The target was a PadR-like family transcriptional regulator from Thomasclavelia, possibly a single domain of that protein.

Target sequence: MAREQYQRLTEPMFYLLLTVIEENHGYAMMQDIQMLSHNRVKVGNGTMYNLLDRFMNDGIIELTGVEARKKYYKITSKGLELLKQERRLLKQQIDDSDFLEK

Starting nanobody binder, numbered sequentially along the chain: QVQLVESGGGLVQAGASLRLSCAASGSVTYGPNTTLGWYRQAPGKQRELVAAINGLVGRTNYADSVKGRFTISRDRAKNMVYLQMNSLKPEDTAVYYCNFDRKTRTSEYNSWGQGTQVTVSS

Here is the predicted structure of the unmutated complex.
């Protein structure tokens, strides 16, 4: 039987994948996560590279090059589908909780 | 394959305001390497950057001549880019162009609108 590898993306995973929709590198990704999330999500250096390694091993992102000692990454079609699925689930939760909105 | 259509240009008096709009269509992606911008070209001059906004994080950049007077913004849901131009001066007279730029280490994509004329009379 095929095993579901990811049920949900954590918030750091979600924002990390947003930063590699197009090619990006680690330090810029950390800054982009923080800026895009309005300083709500901060990913430390060690955690970042652990996530990058996991995502590469799982085929969610790919290494696209190394230049000036920077590693560049981009989301794969598998990663994009996981990201889109998480977005759909988040929207479903928002819709399900509409009665809380004033 | 990004298409851009500008609107909102016209003839105004010095000190007036205008808001330019740019509708983007096609394969629009808002990534870290995507820049949307406004450029302008006066007769006999080279095209110059007016304002730019990063497609993903929204970091903005302005030419010195327009800082404090012009504001770039975008609406990702509607695929719109705006330039609010306040306190217009005759030297702002130009054709204004919307630009979509995606430049990575290994690839370039660049698209321009046809332009909208802004004329500021004294």
């Amino acid at each position: 039987m095929a095993r579901e590898q990811y049920q949900r993306l954590t918030e750091p995973m979600f924002y990390l994948l947003l930063t590699v929709i197009e090619e990006n590198h680690g330090y810029a990704m950390m800054q982009d996560i923080q800026m895009l999330s309005h300083n709500r999500v901060k990913v430390g250096n060690g955690t970042m590279y652990n996530l990058l390694d996991r995502f590469m091993n799982d085929g969610i992102i790919e290494l696209t090059g190394v230049e000036a000692r920077k590693k560049y990454y981009k989301i794969t079609s598998k990663g994009l589908e996981l990201l889109k699925q998480e977005r759909r689930l988040l929207k479903q939760q928002i819709d399900d909780s509409d009665f809380l909105e004033k | 394959q990004v298409q851009l259509v500008e609107s909102g240009g016209g003839l105004v008096q010095a000190g007036a305001s205008l808001r330019l709009s740019c509708a983007a269509s096609g394969s629009v992606t808002y990534g870290p390497n995507t820049t949307l911008g406004w450029y302008r070209q006066a007769p006999g001059k080279q095209r110059e950057l007016v304002a730019a906004i990063n497609g993903l994080v929204g970091r903005t950049n302005y030419a010195d001549s327009v800082k404090g007077r012009f504001t770039i913004s975008r609406d990702r849901a509607k695929n719109m880019v705006y330039l609010q131009m306040n306190s217009l001066k005759p030297e702002d007279t130009a054709v204004y162009y919307c630009n979509f730029d995606r430049k990575t280490r290994t690839s370039e994509y660049n698209s321009w609108g046809q332009g909208t004329q802004v004329t500021v009379s004294s």

All structures and binding outcomes described here were computed, and none was confirmed by experiment.

With Arg102Gly, the first edit, the predicted affinity of the binder for the target fell sharply. In the starting design, Arg102 of CDR3 had packed against target Glu22 and formed a salt bridge with it, despite lying near the like charge of target Lys74. The variant could not be placed reliably on the target. Glycine presumably left this position with nothing to engage Glu22, and it may also have loosened the loop. The starting design remained the parent sequence.

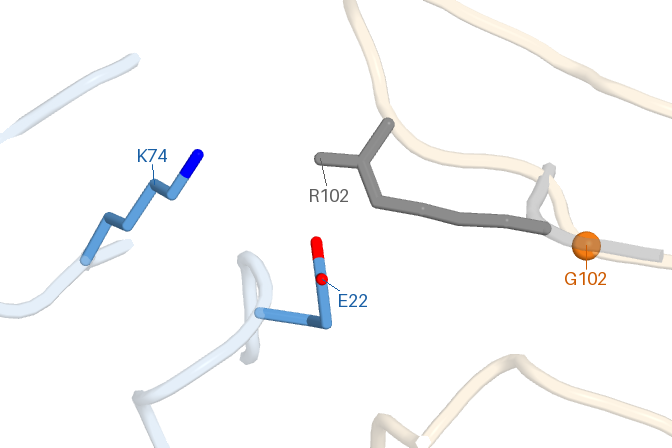
Arg102Gly is shown near target Glu22 and Lys74, with the old side chain in gray, the new one in orange and target residues in blue. Throughout, dashed lines are the polar contacts of just the one model drawn; the text counts only contacts that most of the models share.

The Thr34Arg edit in CDR1 was predicted to hurt binding severely. Thr34 had made no consistent contact with the target and the variant had no dependable pose, so the contacts did not explain the loss. A long, charged side chain may have fitted poorly where a small one had been.

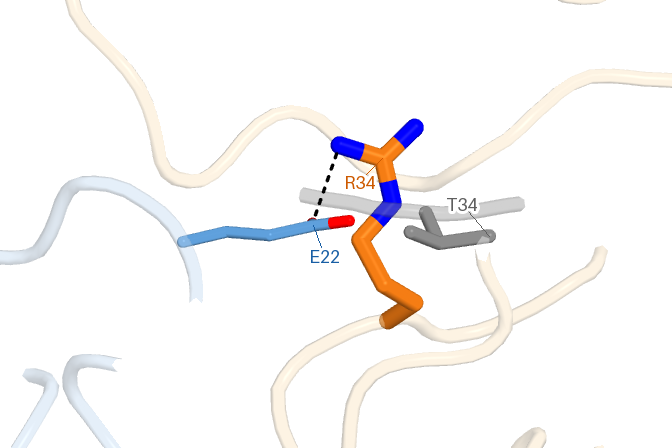
Thr34Arg is shown with target Glu22.

Carrying Pro32Val and Arg105Glu, the nanobody was probably a far weaker binder than the parent sequence, and its position on the target was uncertain. Pro32 of CDR1 had rested against target Thr19, Glu22 and Asn24. Arg105 of CDR3 had formed salt bridges with target Glu23 and Glu67, hydrogen-bonded to the backbone of Thr64, and packed against Gly65, Glu67 and Tyr72. A glutamate among these acidic residues would be expected to turn attraction into repulsion, although the step did not separate the edits.

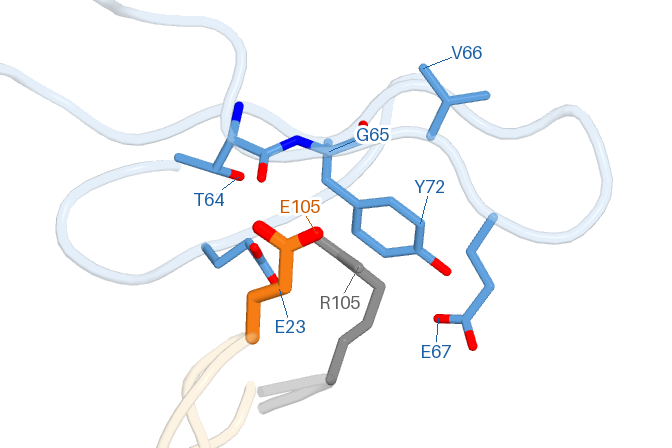
Arg105Glu is overlaid on the earlier design's pose, with target Glu23, Thr64, Gly65, Glu67 and Tyr72.

Relative to the parent sequence, the variant combining Thr104Tyr and Arg105Glu was predicted to bind much worse. Thr104 of CDR3 had only grazed target Glu23, and no convincing complex emerged with tyrosine there. The charge reversal at position 105 was a plausible common cause of this result and the previous one, but the bulky ring could also have contributed.

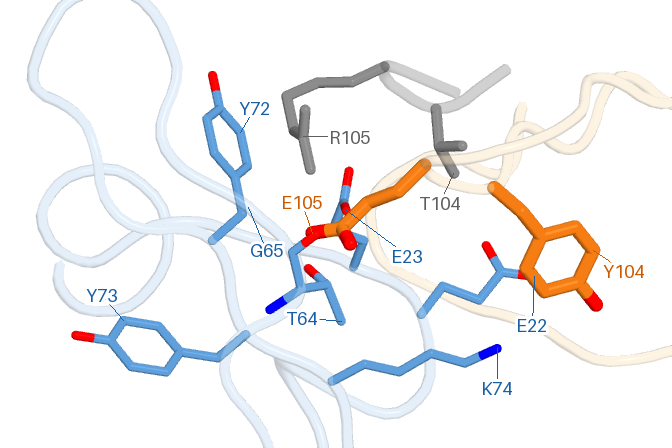
Thr104Tyr and Arg105Glu are overlaid on the earlier design's pose, with target residues including Glu22, Glu23, Thr64 and Tyr72.

With Leu56Asn and Arg105Trp, modelled affinity dropped steeply and the binding mode was undefined. Leu56 of CDR2 had packed against Thr19 and Leu36 on the target's helices, a largely nonpolar contact that asparagine would be expected to suit poorly. Tryptophan offered a broad packing surface but no charge to pair with target Glu23 or Glu67. Either edit could have been responsible.

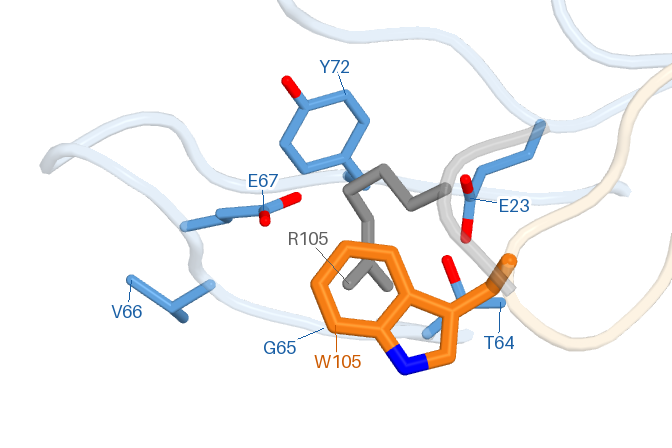
Arg105Trp is overlaid on the earlier design's pose, with target Glu23, Thr64, Gly65, Glu67 and Tyr72.

The Arg59Leu and Arg105Met edits together were computed to impair binding heavily, leaving no trustworthy pose. Arg59 of CDR2 had lain against target Met35. Both replacements were hydrophobic, and methionine kept much of arginine's reach without the guanidinium group needed for salt bridges and hydrogen bonding. The result suggested that length alone might not suffice at position 105, although the edit at 59 confounded that reading.

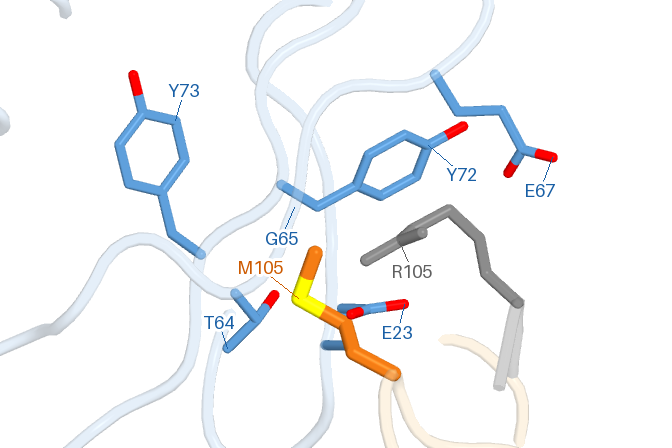
Arg105Met is overlaid on the earlier design's pose, with target residues including Glu23, Thr64, Glu67 and Tyr72.

Carrying Arg59Val alone, the nanobody was expected to be a much weaker binder than the parent sequence, and it found no well-defined position on the target. The loss of packing against target Met35 was not a sufficient explanation, since valine is ordinarily a reasonable partner for methionine. A branched, nonpolar side chain may instead have disturbed CDR2 at this position.

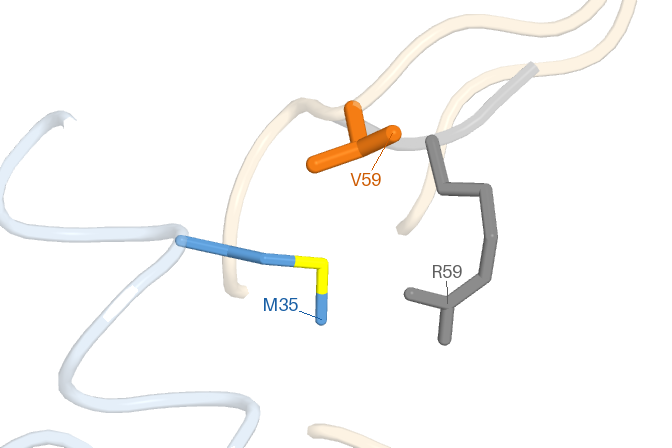
Arg59Val is shown with target Met35.

Against the parent sequence, the combination of Leu56Ile and Arg105Lys came out far worse in predicted binding, again without a credible complex. Both edits were conservative. Isoleucine branches closer to the backbone than leucine and may have fitted target Thr19 and Leu36 less well. Lysine retained the positive charge but lacked the flat, multi-donor group with which arginine had reached target Glu23, Glu67 and the Thr64 backbone. The effect could not be assigned to either edit.

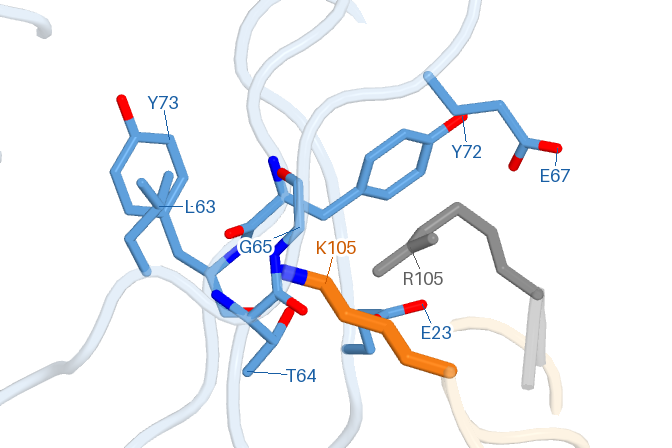
Arg105Lys is overlaid on the earlier design's pose, with target residues including Glu23, Thr64, Glu67 and Tyr72.

With Thr29Arg and Arg105Ser, predicted affinity declined drastically and the pose was unresolved. Thr29 of CDR1 had packed against target Glu22. An arginine there could in principle have paired with that glutamate, but any such benefit did not rescue the variant. Serine was probably too short to span the site that Arg105 had occupied. None of the edits up to this point was retained.

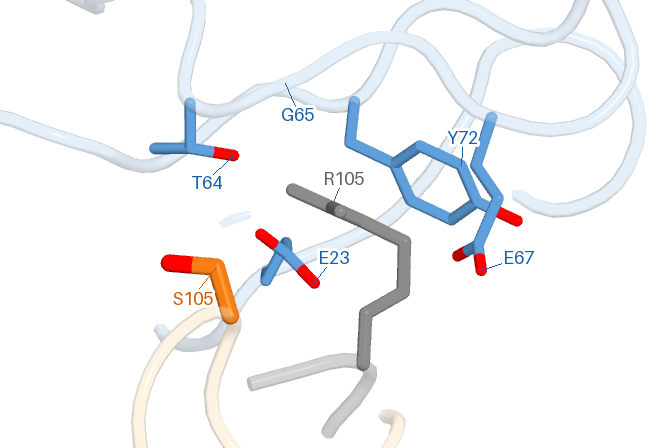
Arg105Ser is overlaid on the earlier design's pose, with target Glu23, Thr64, Gly65, Glu67 and Tyr72.

The Thr60Ile edit in CDR2 was predicted to help binding. Neither threonine nor isoleucine made a persistent contact with the target, but elsewhere binder Thr29 gained a hydrogen bond to target Glu22. The benefit therefore appeared indirect, perhaps arising from a small change in how the loops were supported, and the contacts did not reveal the mechanism. This variant became the parent sequence.

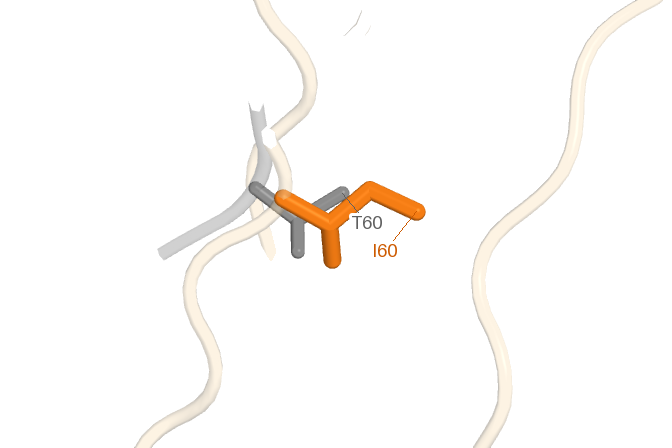
Thr60Ile is shown with no target residue close enough to be drawn.

Carrying Arg59Gly and Arg102Asp, the nanobody was probably a far poorer binder than the new parent sequence, and it could not be positioned with confidence. Glycine removed the side chain that had met target Met35 and may have made CDR2 more flexible. Aspartate put a negative charge where Arg102 had formed a salt bridge with target Glu22. Repulsion was a likely contributor, though it was not tested separately, and both edits were dropped.

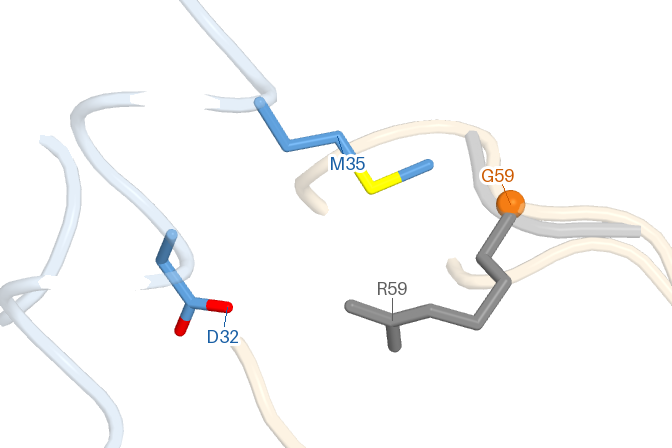
Arg59Gly is overlaid on the earlier design's pose, with target Asp32 and Met35.

Compared with the parent sequence, the variant with Pro32Ser and Asp101Leu was computed to bind better. Binder Pro32 had packed against target Glu22 and Asn24, whereas Ser32 hydrogen-bonded to target Asp32, an interaction unavailable to proline. Position 101 in CDR3 had no stable target contact with either side chain, although removing an acid may have suited this acidic surface.

The surrounding contacts also shifted. Binder Thr29 and Asn33 gained packing against target Glu22, while the hydrogen bonds from binder Asn33 to the Glu23 backbone and from binder Thr34 to Glu22 were lost. Arg105 gave up its salt bridge to target Glu67. The improvement could be credited only to the pair, and both edits were carried forward.

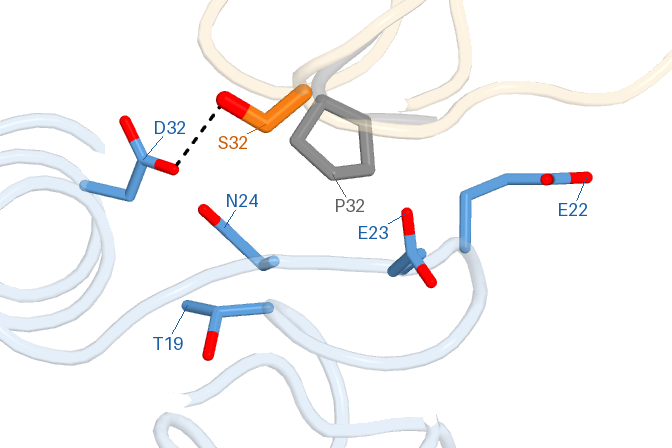
Pro32Ser is shown with target Thr19, Glu22, Glu23, Asn24 and Asp32.

With Thr104Pro and Arg105Tyr, the binder's modelled affinity fell a long way and no reliable pose remained. In the parent sequence, Thr104 had only brushed target Glu23. Arg105 had held that residue through a salt bridge and a backbone hydrogen bond, while also bonding to the Thr64 backbone and packing against Gly65 and Tyr72. Tyrosine could not reproduce the charge pairing, and proline may have distorted the adjacent backbone. Neither edit was kept.

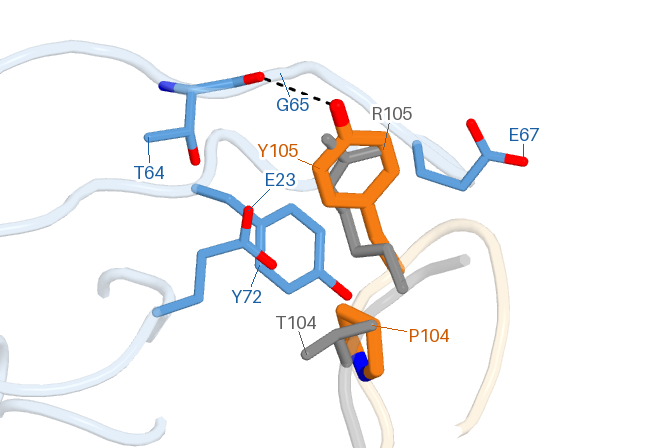
Thr104Pro and Arg105Tyr are shown with target Glu23, Thr64, Gly65, Glu67 and Tyr72.

The Asn33Gly and Leu56Tyr edits were jointly predicted to damage binding greatly, and the variant did not settle on the target. Asn33 of CDR1 had packed against target Glu22, and Leu56 against target Thr19, Asp32 and Leu36. Glycine may have loosened CDR1, or tyrosine may have been too large for the leucine's site on the helices. The parent sequence was unchanged.

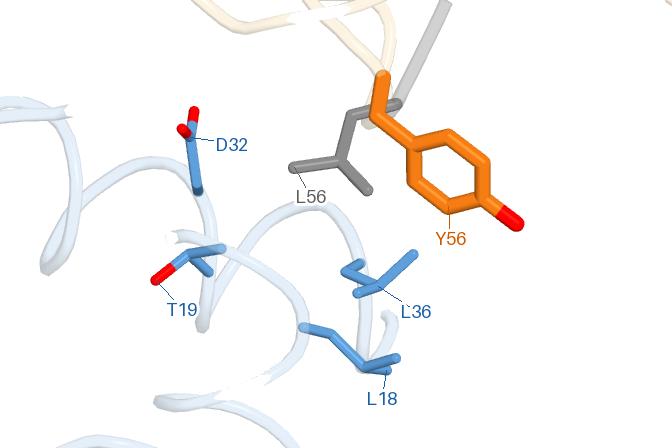
Leu56Tyr is shown with target Leu18, Thr19, Asp32 and Leu36.

Carrying Arg59Ser and Arg102Gln, the nanobody was probably a stronger binder than the parent sequence. Arg102 had by this stage only packed against target Glu22, whereas Gln102 hydrogen-bonded to it. A neutral amide can donate such a bond, which the glycine and aspartate side chains tried earlier could not. Ser59 kept just a marginal contact with target Met35, and binder Asn33 lost its packing against Glu22.

Close packing on Met35 thus appeared dispensable at position 59, where a small polar residue may have suited the loop better than valine, leucine or glycine. The individual contributions were not resolved, and both edits entered the parent sequence.

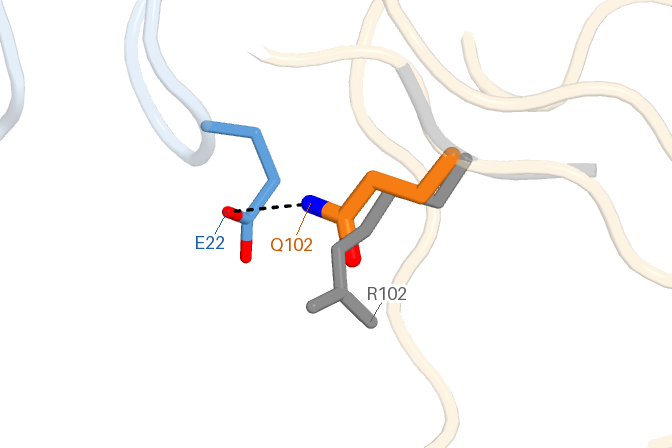
Arg102Gln is shown with target Glu22.

Set against that parent sequence, the Gly31Phe and Thr104Val variant was predicted to bind far worse and had no secure pose. Gly31 of CDR1 had been in slight contact with target Glu22, as had Thr104 with target Glu23. Phenylalanine may have crowded the interface or disfavored a backbone shape that glycine allowed, while valine removed a hydroxyl beside an acidic residue. Such light contacts did not themselves explain the size of the loss, and the edits were discarded.

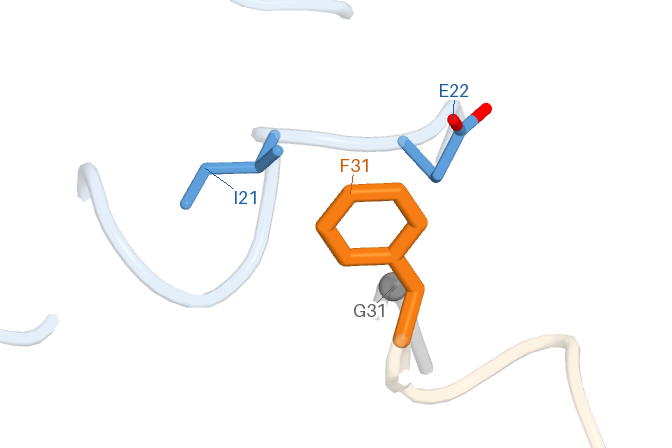
Gly31Phe is shown with target Ile21 and Glu22.

The best design overall combined Pro32Ser, Arg59Ser, Thr60Ile, Asp101Leu and Arg102Gln. Its interface was modelled with confidence, and it was predicted to bind far better than the starting design.

Final sequence: QVQLVESGGGLVQAGASLRLSCAASGSVTYGSNTTLGWYRQAPGKQRELVAAINGLVGSINYADSVKGRFTISRDRAKNMVYLQMNSLKPEDTAVYYCNFLQKTRTSEYNSWGQGTQVTVSS

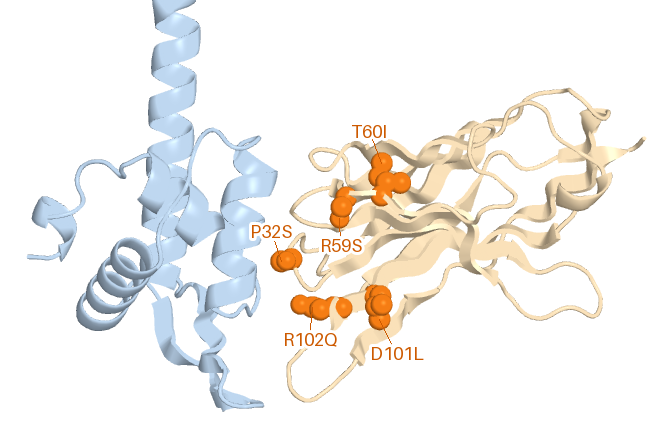
The final complex is shown with the target in pale blue, the binder in pale orange and the side chains that differ from the start as orange spheres.

Taken together, the predictions favored a binder that met the target's acidic residues with hydrogen-bond donors and its helices with aliphatic side chains. Binder Thr29 and Gln102 bonded to target Glu22, and binder Ser32 to target Asp32. Binder Leu56 packed against target Leu18, Thr19, Asp32 and Leu36, while binder Val57 covered Asp32, Met35 and Leu36. Arg105 supplied the charge and reach to engage target Glu23 and the Thr64 backbone while lying against Gly65, Glu67 and Tyr72. A small polar residue at binder position 59 and hydrophobic residues at 60 and 101 accompanied the gains with little or no direct contact, and of these only Ile60 was tested alone.

The predictions disfavored glycine at binder position 102, arginine at 34 and valine at 59, each as a single edit. They also argued against replacing Arg105, Leu56 or Thr104, adding bulk at Gly31, or placing acidic side chains opposite the target's glutamates, although that evidence came only from paired edits.